The starting design is an 89-residue helical minibinder, and its target is a DUF3077 domain-containing protein from Gammaproteobacteria. How the two sit together is uncertain, so no starting contacts can be assigned. Every structure and outcome here is a computed prediction, untested in the laboratory.

Target sequence: MSLGNWNGLLPKHEAIKEMSTDELRKTADSTKEYACVLAHGISGIGNLLACTASNGETGLSDQAVTSVGWMLESMGTLISNLVDTQAAAEYHLQAKLPRA

Starting design: SPSESVDAEELRELYSGYMSEEDIERAVEHAEENPIIGLFIVGVLIVLKDNDYSPEELNEFAFELIDAALEGADMEEIIEIAEEFKEEN

Backbone model:
């Protein structure tokens, strides 16, 4: 899966309304999976920061710590957007299902 | 549930010089509990070891790591992705 596929996971609300049932299912499943992977990534970065900071003698430079901070901000924002997309996809999927 | 295990010996080699032996063992245990965590630690450490990157560059790198993890990448593949990222930026 290429980096370009992230744009397909964060469609605008209007585009979600126009998706087929199959597209909605795929979007809901993929956004959930990516959000989970992102959350594990944040945990790994947190582990890295804790371990390197406890070294005391060597570790990440101030600039590297700043860069990691921006990465965490981006990952957190992505998780929020993926969760919103998942919720929208599930809502419209339910609206398209036949009445039982 | 975890899709693939992390090579503990490779983790110890990569962590050397950045962590105490106690911290390395804790990091290895954490990565063994969740291989995705281990893959992210390896990839991020390699990229940040000798270089600084913009938020945009690191964001793109994070996407590459996530895609690789979802495709079942192993430790060697993550190392290659990180090294190619460093050479390109």
């Amino acid at each position: 899966m290429s980096l370009g596929n992230w744009n397909g996971l964060l469609p605008k609300h209007e585009a979600i309304k126009e998706m087929s049932t199959d597209e909605l299912r795929k979007t809901a499943d993929s956004t959930k999976e990516y959000a989970c992977v992102l959350a594990h990534g944040i945990s790994g970065i947190g582990n890295l920061l804790a371990c390197t900071a406890s070294n005391g003698e060597t570790g990440l430079s101030d600039q590297a710590v700043t860069s990691v901070g921006w990465m965490l901000e981006s990952m957190g924002t992505l998780i929020s957007n993926l969760v919103d997309t998942q919720a929208a996809a599930e809502y419209h999927l339910q609206a398209k299902l036949p009445r039982a | 549930s975890p899709s693939e295990s992390v090579d503990a010996e490779e983790l110890r080699e990569l962590y050397s010089g950045y962590m105490s032996e106690e911290d390395i063992e804790r990091a290895v245990e954490h990565a063994e509990e969740n291989p995705i965590i281990g893959l992210f630690i390896v990839g991020v450490l390699i990229v940040l070891k000798d270089n600084d990157y913009s938020p945009e560059e690191l964001n793109e790198f994070a996407f590459e790591l996530i895609d690789a993890a979802l495709e079942g990448a192993d430790m060697e593949e993550i190392i290659e992705i990180a090294e190619e990222f460093k050479e390109e930026n």

Each mutant is built on the running best, initially this design, and compared with it. Residues belong to the binder unless identified as the target's.

What does Ala27Tyr do in the second helix?

The modelled interaction gets weaker. A bulky ring may be hard to accommodate in place of a methyl group, though no reliable pose confirms this.

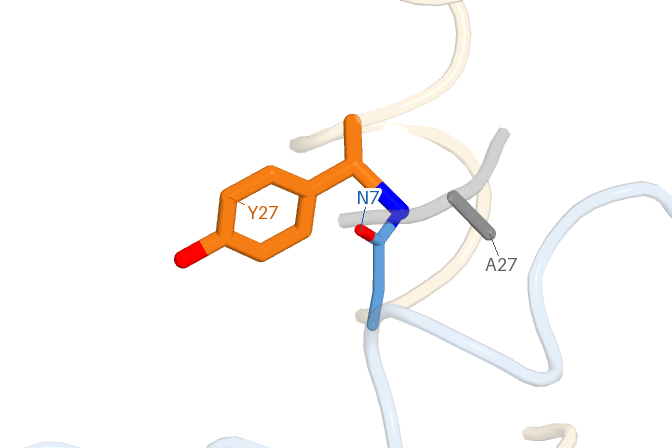
Ala27Tyr near target Asn7, with the old binder laid onto the new pose, the old side chain gray, the new one orange and the target residue blue. These views use one predicted model apiece and draw its polar contacts as dashes; the text goes by what most predictions agree on, which may be fewer bonds.

How does Leu45Val/Ile66Met fare, in the third and fourth helices?

Predicted binding is about the same, and the pair is not kept. Both positions remain hydrophobic, and the binder's placement remains uncertain.

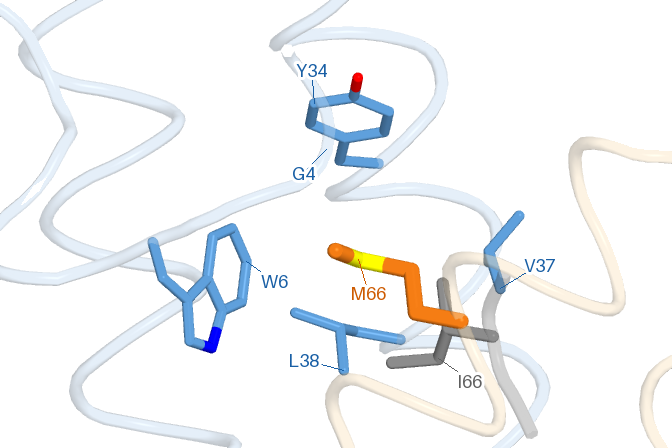
Ile66Met among target Trp6, Tyr34, Val37 and Leu38.

What if Phe63Val replaces an aromatic ring in the fourth helix?

This mutant is expected to be a weaker binder. Valine offers less hydrophobic surface and suits helices less well, either of which could matter.

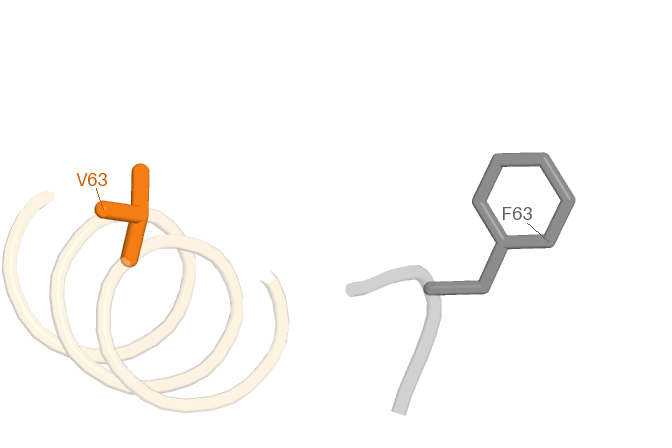
Phe63Val, with the old binder overlaid on the new pose and no target residue close enough to draw.

Does Ile41Leu/Glu71Trp, spanning the third and fourth helices, make a difference?

The modelled interaction holds roughly steady, so neither substitution is carried forward. Reshaping one hydrophobic side chain and adding another leaves the pose unresolved.

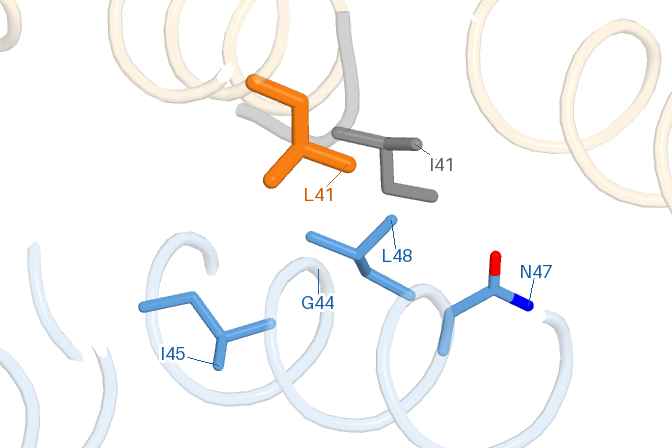
Ile41Leu beside target Gly44, Ile45, Asn47 and Leu48.

What comes of Glu64Asp in the fourth helix?

Predicted binding is essentially unchanged, and the starting design stays. The side chain shortens but keeps its charge, which may be why little happens.

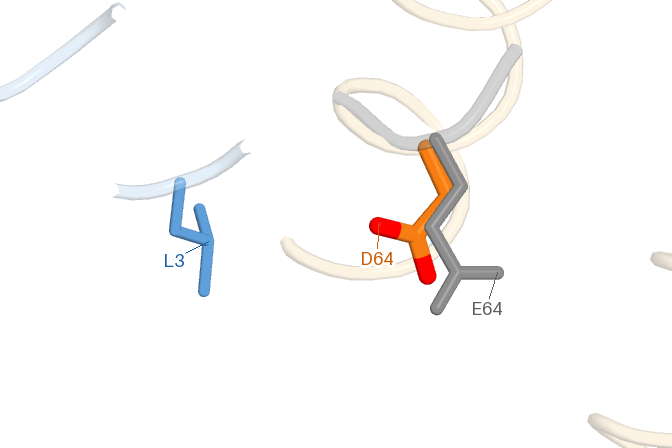
Glu64Asp near target Leu3.

And Phe40Tyr/Phe63Pro, in the third and fourth helices?

The modelled interface deteriorates. Proline lacks the backbone hydrogen that a helix uses for bonding, making it a plausible cause, but its effect cannot be separated from the tyrosine's.

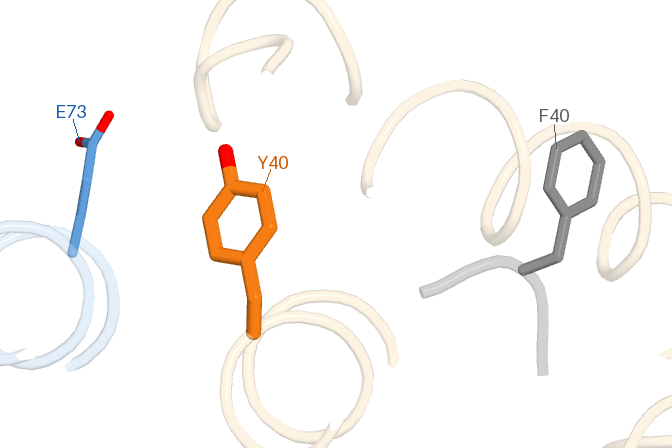
Phe40Tyr near target Glu73, with the old binder overlaid on the new pose.

What happens when Leu58Glu adds a charge to the fourth helix?

Predicted binding is reduced. If this position needs to be buried, glutamate would pay a price for leaving water.

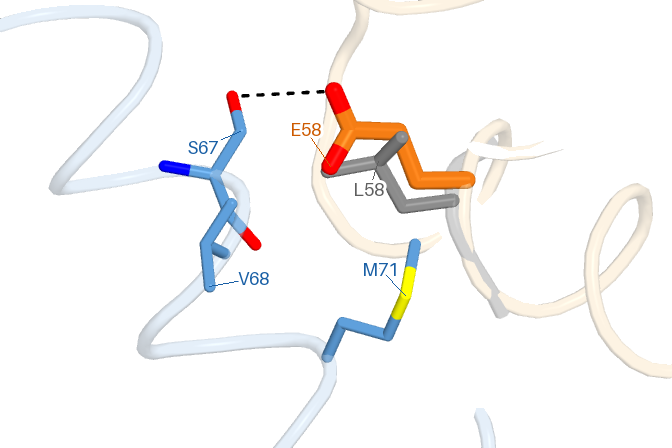
Leu58Glu beside target Ser67, Val68 and Met71.

How does Leu45Val behave alone?

It weakens the modelled interaction, perhaps because the shorter side chain loosens packing around the third helix. Ile66Met may have offset this in the earlier pair, although there are no dependable contacts to show how.

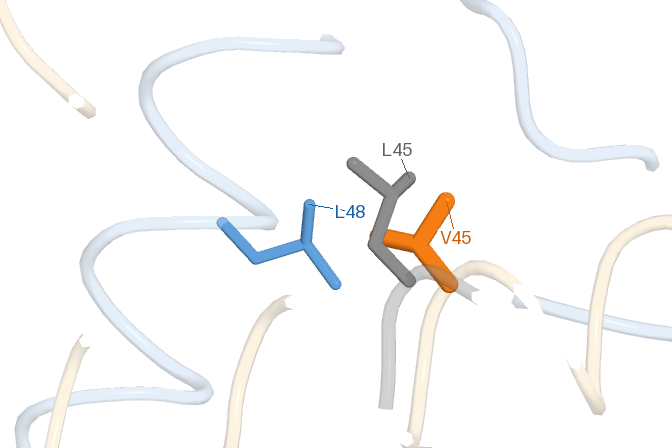
Leu45Val near target Leu48.

What about Asp23Leu in the second helix?

A weaker binder is expected. Leucine cannot make aspartate's polar interactions, a possible reason that the uncertain pose leaves open.

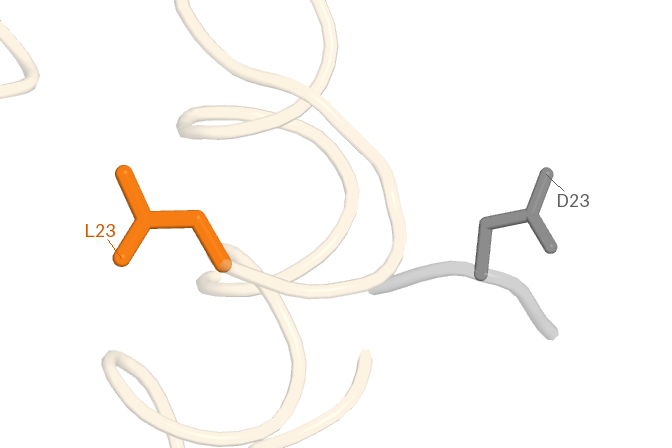
Asp23Leu, with the old binder overlaid on the new pose and no target residue near enough to show.

Where does Asp23Val/Ile37Lys lead, across the second and third helices?

Predicted binding falls. Losing Asp23 again may contribute, but so may the long, charged lysine.

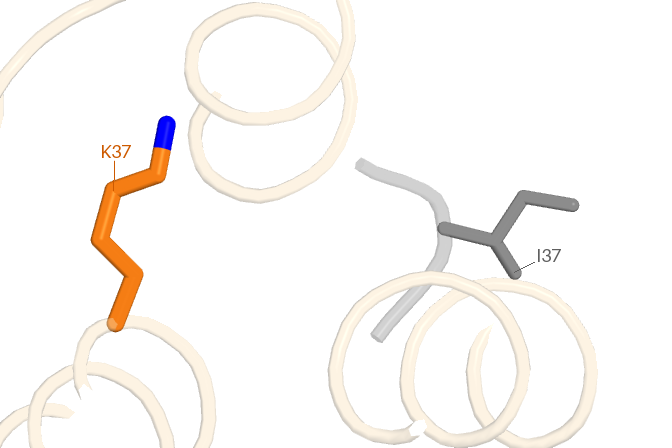
Ile37Lys, with the old binder superimposed on the new pose and no target residue within drawing range.

How is Ala27Val received in the second helix?

The modelled interaction is much as before, and alanine stays. Valine may be compact enough to be tolerated where tyrosine is not.

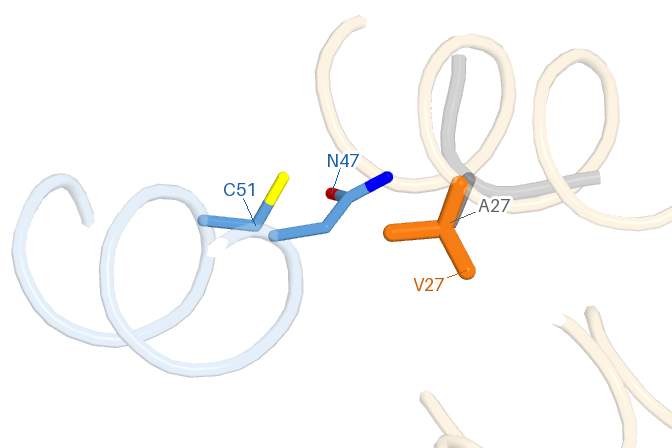
Ala27Val beside target Asn47 and Cys51.

What follows from Phe63Gly in the fourth helix?

The modelled interface deteriorates. Every mutant lacking Phe63 has fared worse, suggesting that its ring matters, though all the replacements are also poorer helix formers.

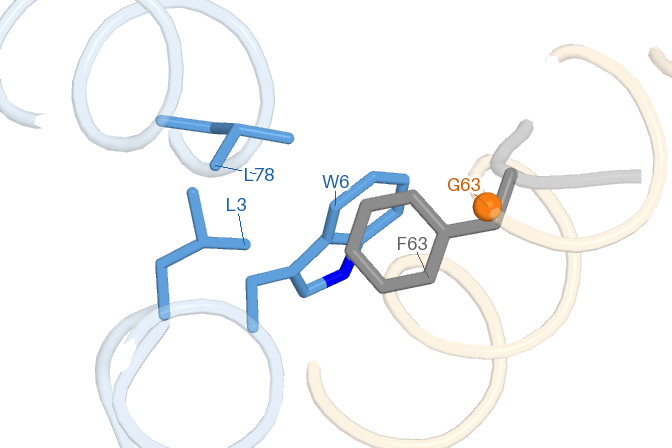
Phe63Gly near target Leu3, Trp6 and Leu78.

What does Ile37Ser do in the third helix?

Ile37 has no assignable contacts in the starting design. The mutant is expected to be a far stronger binder and becomes the running best. The binder now has a well-defined pose, with Ser37 hydrogen-bonding to the backbone of target His40. A small hydroxyl-bearing side chain probably lets the helices approach closely, where isoleucine or lysine would be too bulky.

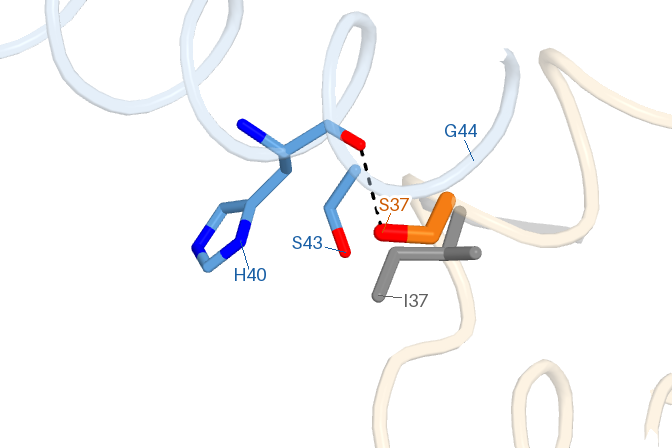
Ile37Ser beside target His40, Ser43 and Gly44.

How does Asn51Gly/Ala62Met compare?

Asn51, in a loop, has no consistent target contact, while Ala62 in the fourth helix rests against target Met71. The modelled interface improves, and both substitutions are kept.

The Gly51 backbone hydrogen-bonds to target Gln63, and Met62 reaches target Met75. Elsewhere, Ser37 adds a hydrogen bond to the backbone of target Gly44 and Leu48 meets target Ser67, while Val44 leaves target Leu48. Glycine may let the loop adjust, and methionine may fill hydrophobic space, but neither is tested alone.

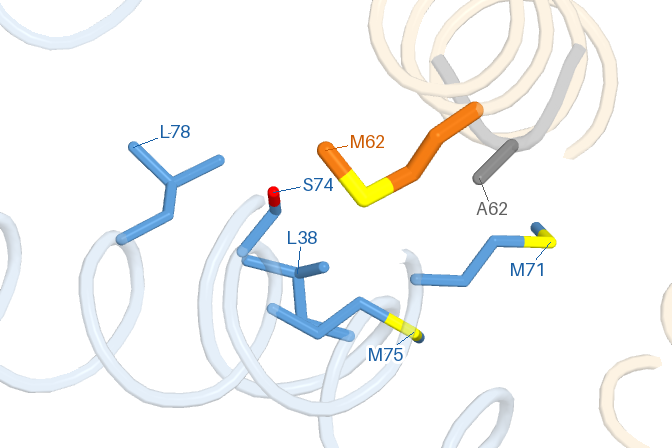
Ala62Met among target Leu38, Met71, Ser74, Met75 and Leu78.

What is the effect of Ala27Leu?

Ala27, in the second helix, lies against target Cys51. Predicted binding is reduced, so the substitution is dropped. Leu27 touches target Asn47 and Leu48 as well as Cys51, and Ile36 gains target Val37. However, Met19 loses target Thr52 and Ile41 loses target Leu48. The larger side chain seems to make its contacts at the expense of other packing.

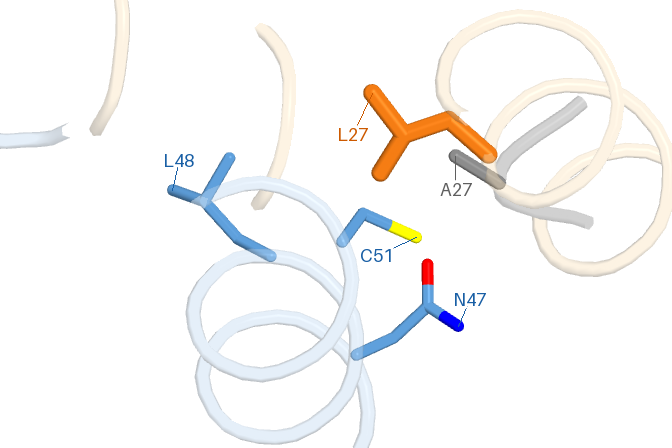
Ala27Leu beside target Asn47, Leu48 and Cys51.

Does Ala69Ile change anything in the fourth helix?

Ala69 only grazes target Val37. The modelled interaction gets stronger, making this the running best. Ile69 still just brushes the same residue, so its own contacts do not explain the gain.

Phe40 picks up target Ile45 and Met71 while leaving target Val37, Ile41 trades target Asn47 for target Ile45, and Leu48 loses target Ser67. The benefit may be indirect, with the third helix settling onto more hydrophobic surface.

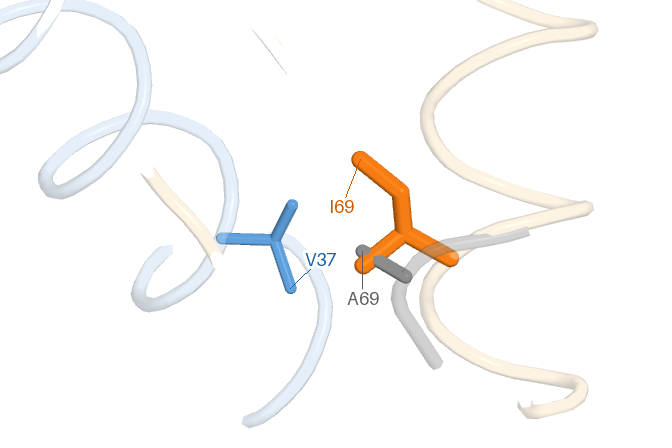
Ala69Ile near target Val37.

What if Ala27Gln puts a polar side chain in the second helix?

Ala27 now lightly touches target Asn47 and Cys51. The mutant is expected to be a weaker binder and is set aside. Gln27 presses against both residues and hydrogen-bonds to target Asn47, but Met19 loses target Thr52 and His30 loses target Ser43. As with leucine, extra bulk here appears to disturb neighbouring contacts.

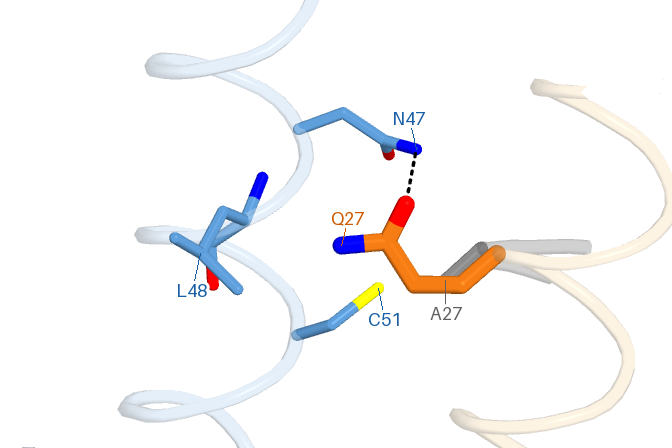
Ala27Gln beside target Asn47, Leu48 and Cys51.

How does Asn34Thr/Asp67Lys turn out?

Asn34, in a loop, lies against target His40 and hydrogen-bonds to it. Asp67, in the fourth helix, touches target Asn5 and hydrogen-bonds to target Tyr34. Predicted binding is improved, and the pair is carried forward.

Both of those hydrogen bonds disappear: Thr34 simply rests on target His40, and Lys67 skims target Tyr34. Phe40 also loses target Met71, and Phe63 loses target Leu3 and Leu78. In exchange, the Asn59 backbone hydrogen-bonds to target Trp6, while Glu60 contacts target Gly4 and bonds to its backbone. A better fit to the target's N-terminal segment may outweigh the losses, though neither substitution can be credited alone.

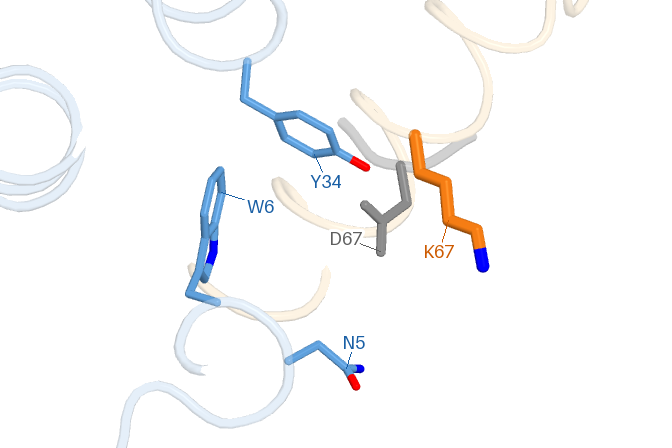
Asp67Lys near target Asn5, Trp6 and Tyr34.

What does Glu60Tyr do in the fourth helix?

Glu60 touches target Gly4 and hydrogen-bonds to the backbones of target Gly4 and Asn5, and to the latter's side chain. Predicted binding is about unchanged, so glutamate stays. Tyr60 lies against target Asn5 and bonds to it through its own backbone. Ring packing may compensate for the lost polar contacts.

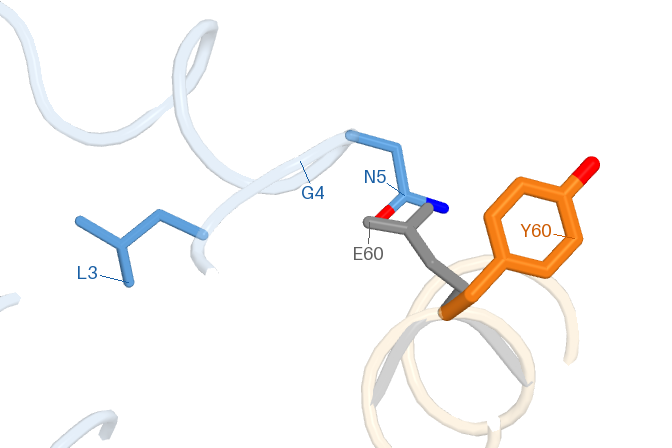
Glu60Tyr beside target Leu3, Gly4 and Asn5.

Which design is best overall?

It carries Asn34Thr/Ile37Ser/Asn51Gly/Ala62Met/Asp67Lys/Ala69Ile. Its interface is confidently predicted, and it is expected to be a far stronger binder than the starting design.

Its sequence: SPSESVDAEELRELYSGYMSEEDIERAVEHAEETPISGLFIVGVLIVLKDGDYSPEELNEFMFELIKAILEGADMEEIIEIAEEFKEEN

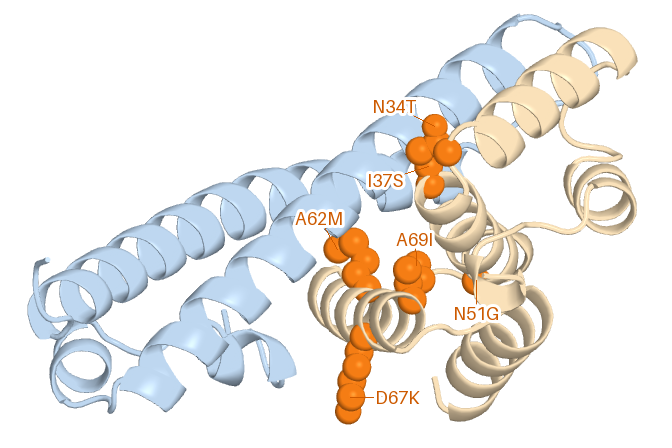
The whole final complex, with the target pale blue, the binder pale orange and side chains that differ from the start as orange spheres.

What does this target want from a binder?

The predictions favor a small polar residue at position 37, where serine bonds to the backbone of target His40 and Gly44. Around it they favor hydrophobic packing: Phe40 and Ile41 cover the target helix from Gly41 to Leu48, while Val44, Leu58 and Met62 gather around target Met71. Phe63 and Ile66 both meet target Trp6 and Tyr34.

Polar contacts border this core, from Asp23 to target Ser54 and Asn55, and from Asn59, Glu60 and Glu64 to the target's N-terminal segment, although position 60 also tolerates tyrosine. Isoleucine is favored over alanine at 69, while Gly51 with Met62, and Thr34 with Lys67, are supported only as pairs.

The predictions disfavor large side chains at 27, even ones that add contacts. Less certainly, because those mutants lack a settled pose, they argue against replacing Phe63 with poor helix formers, making Asp23 hydrophobic, putting an acid at 58 or shortening Leu45 on its own.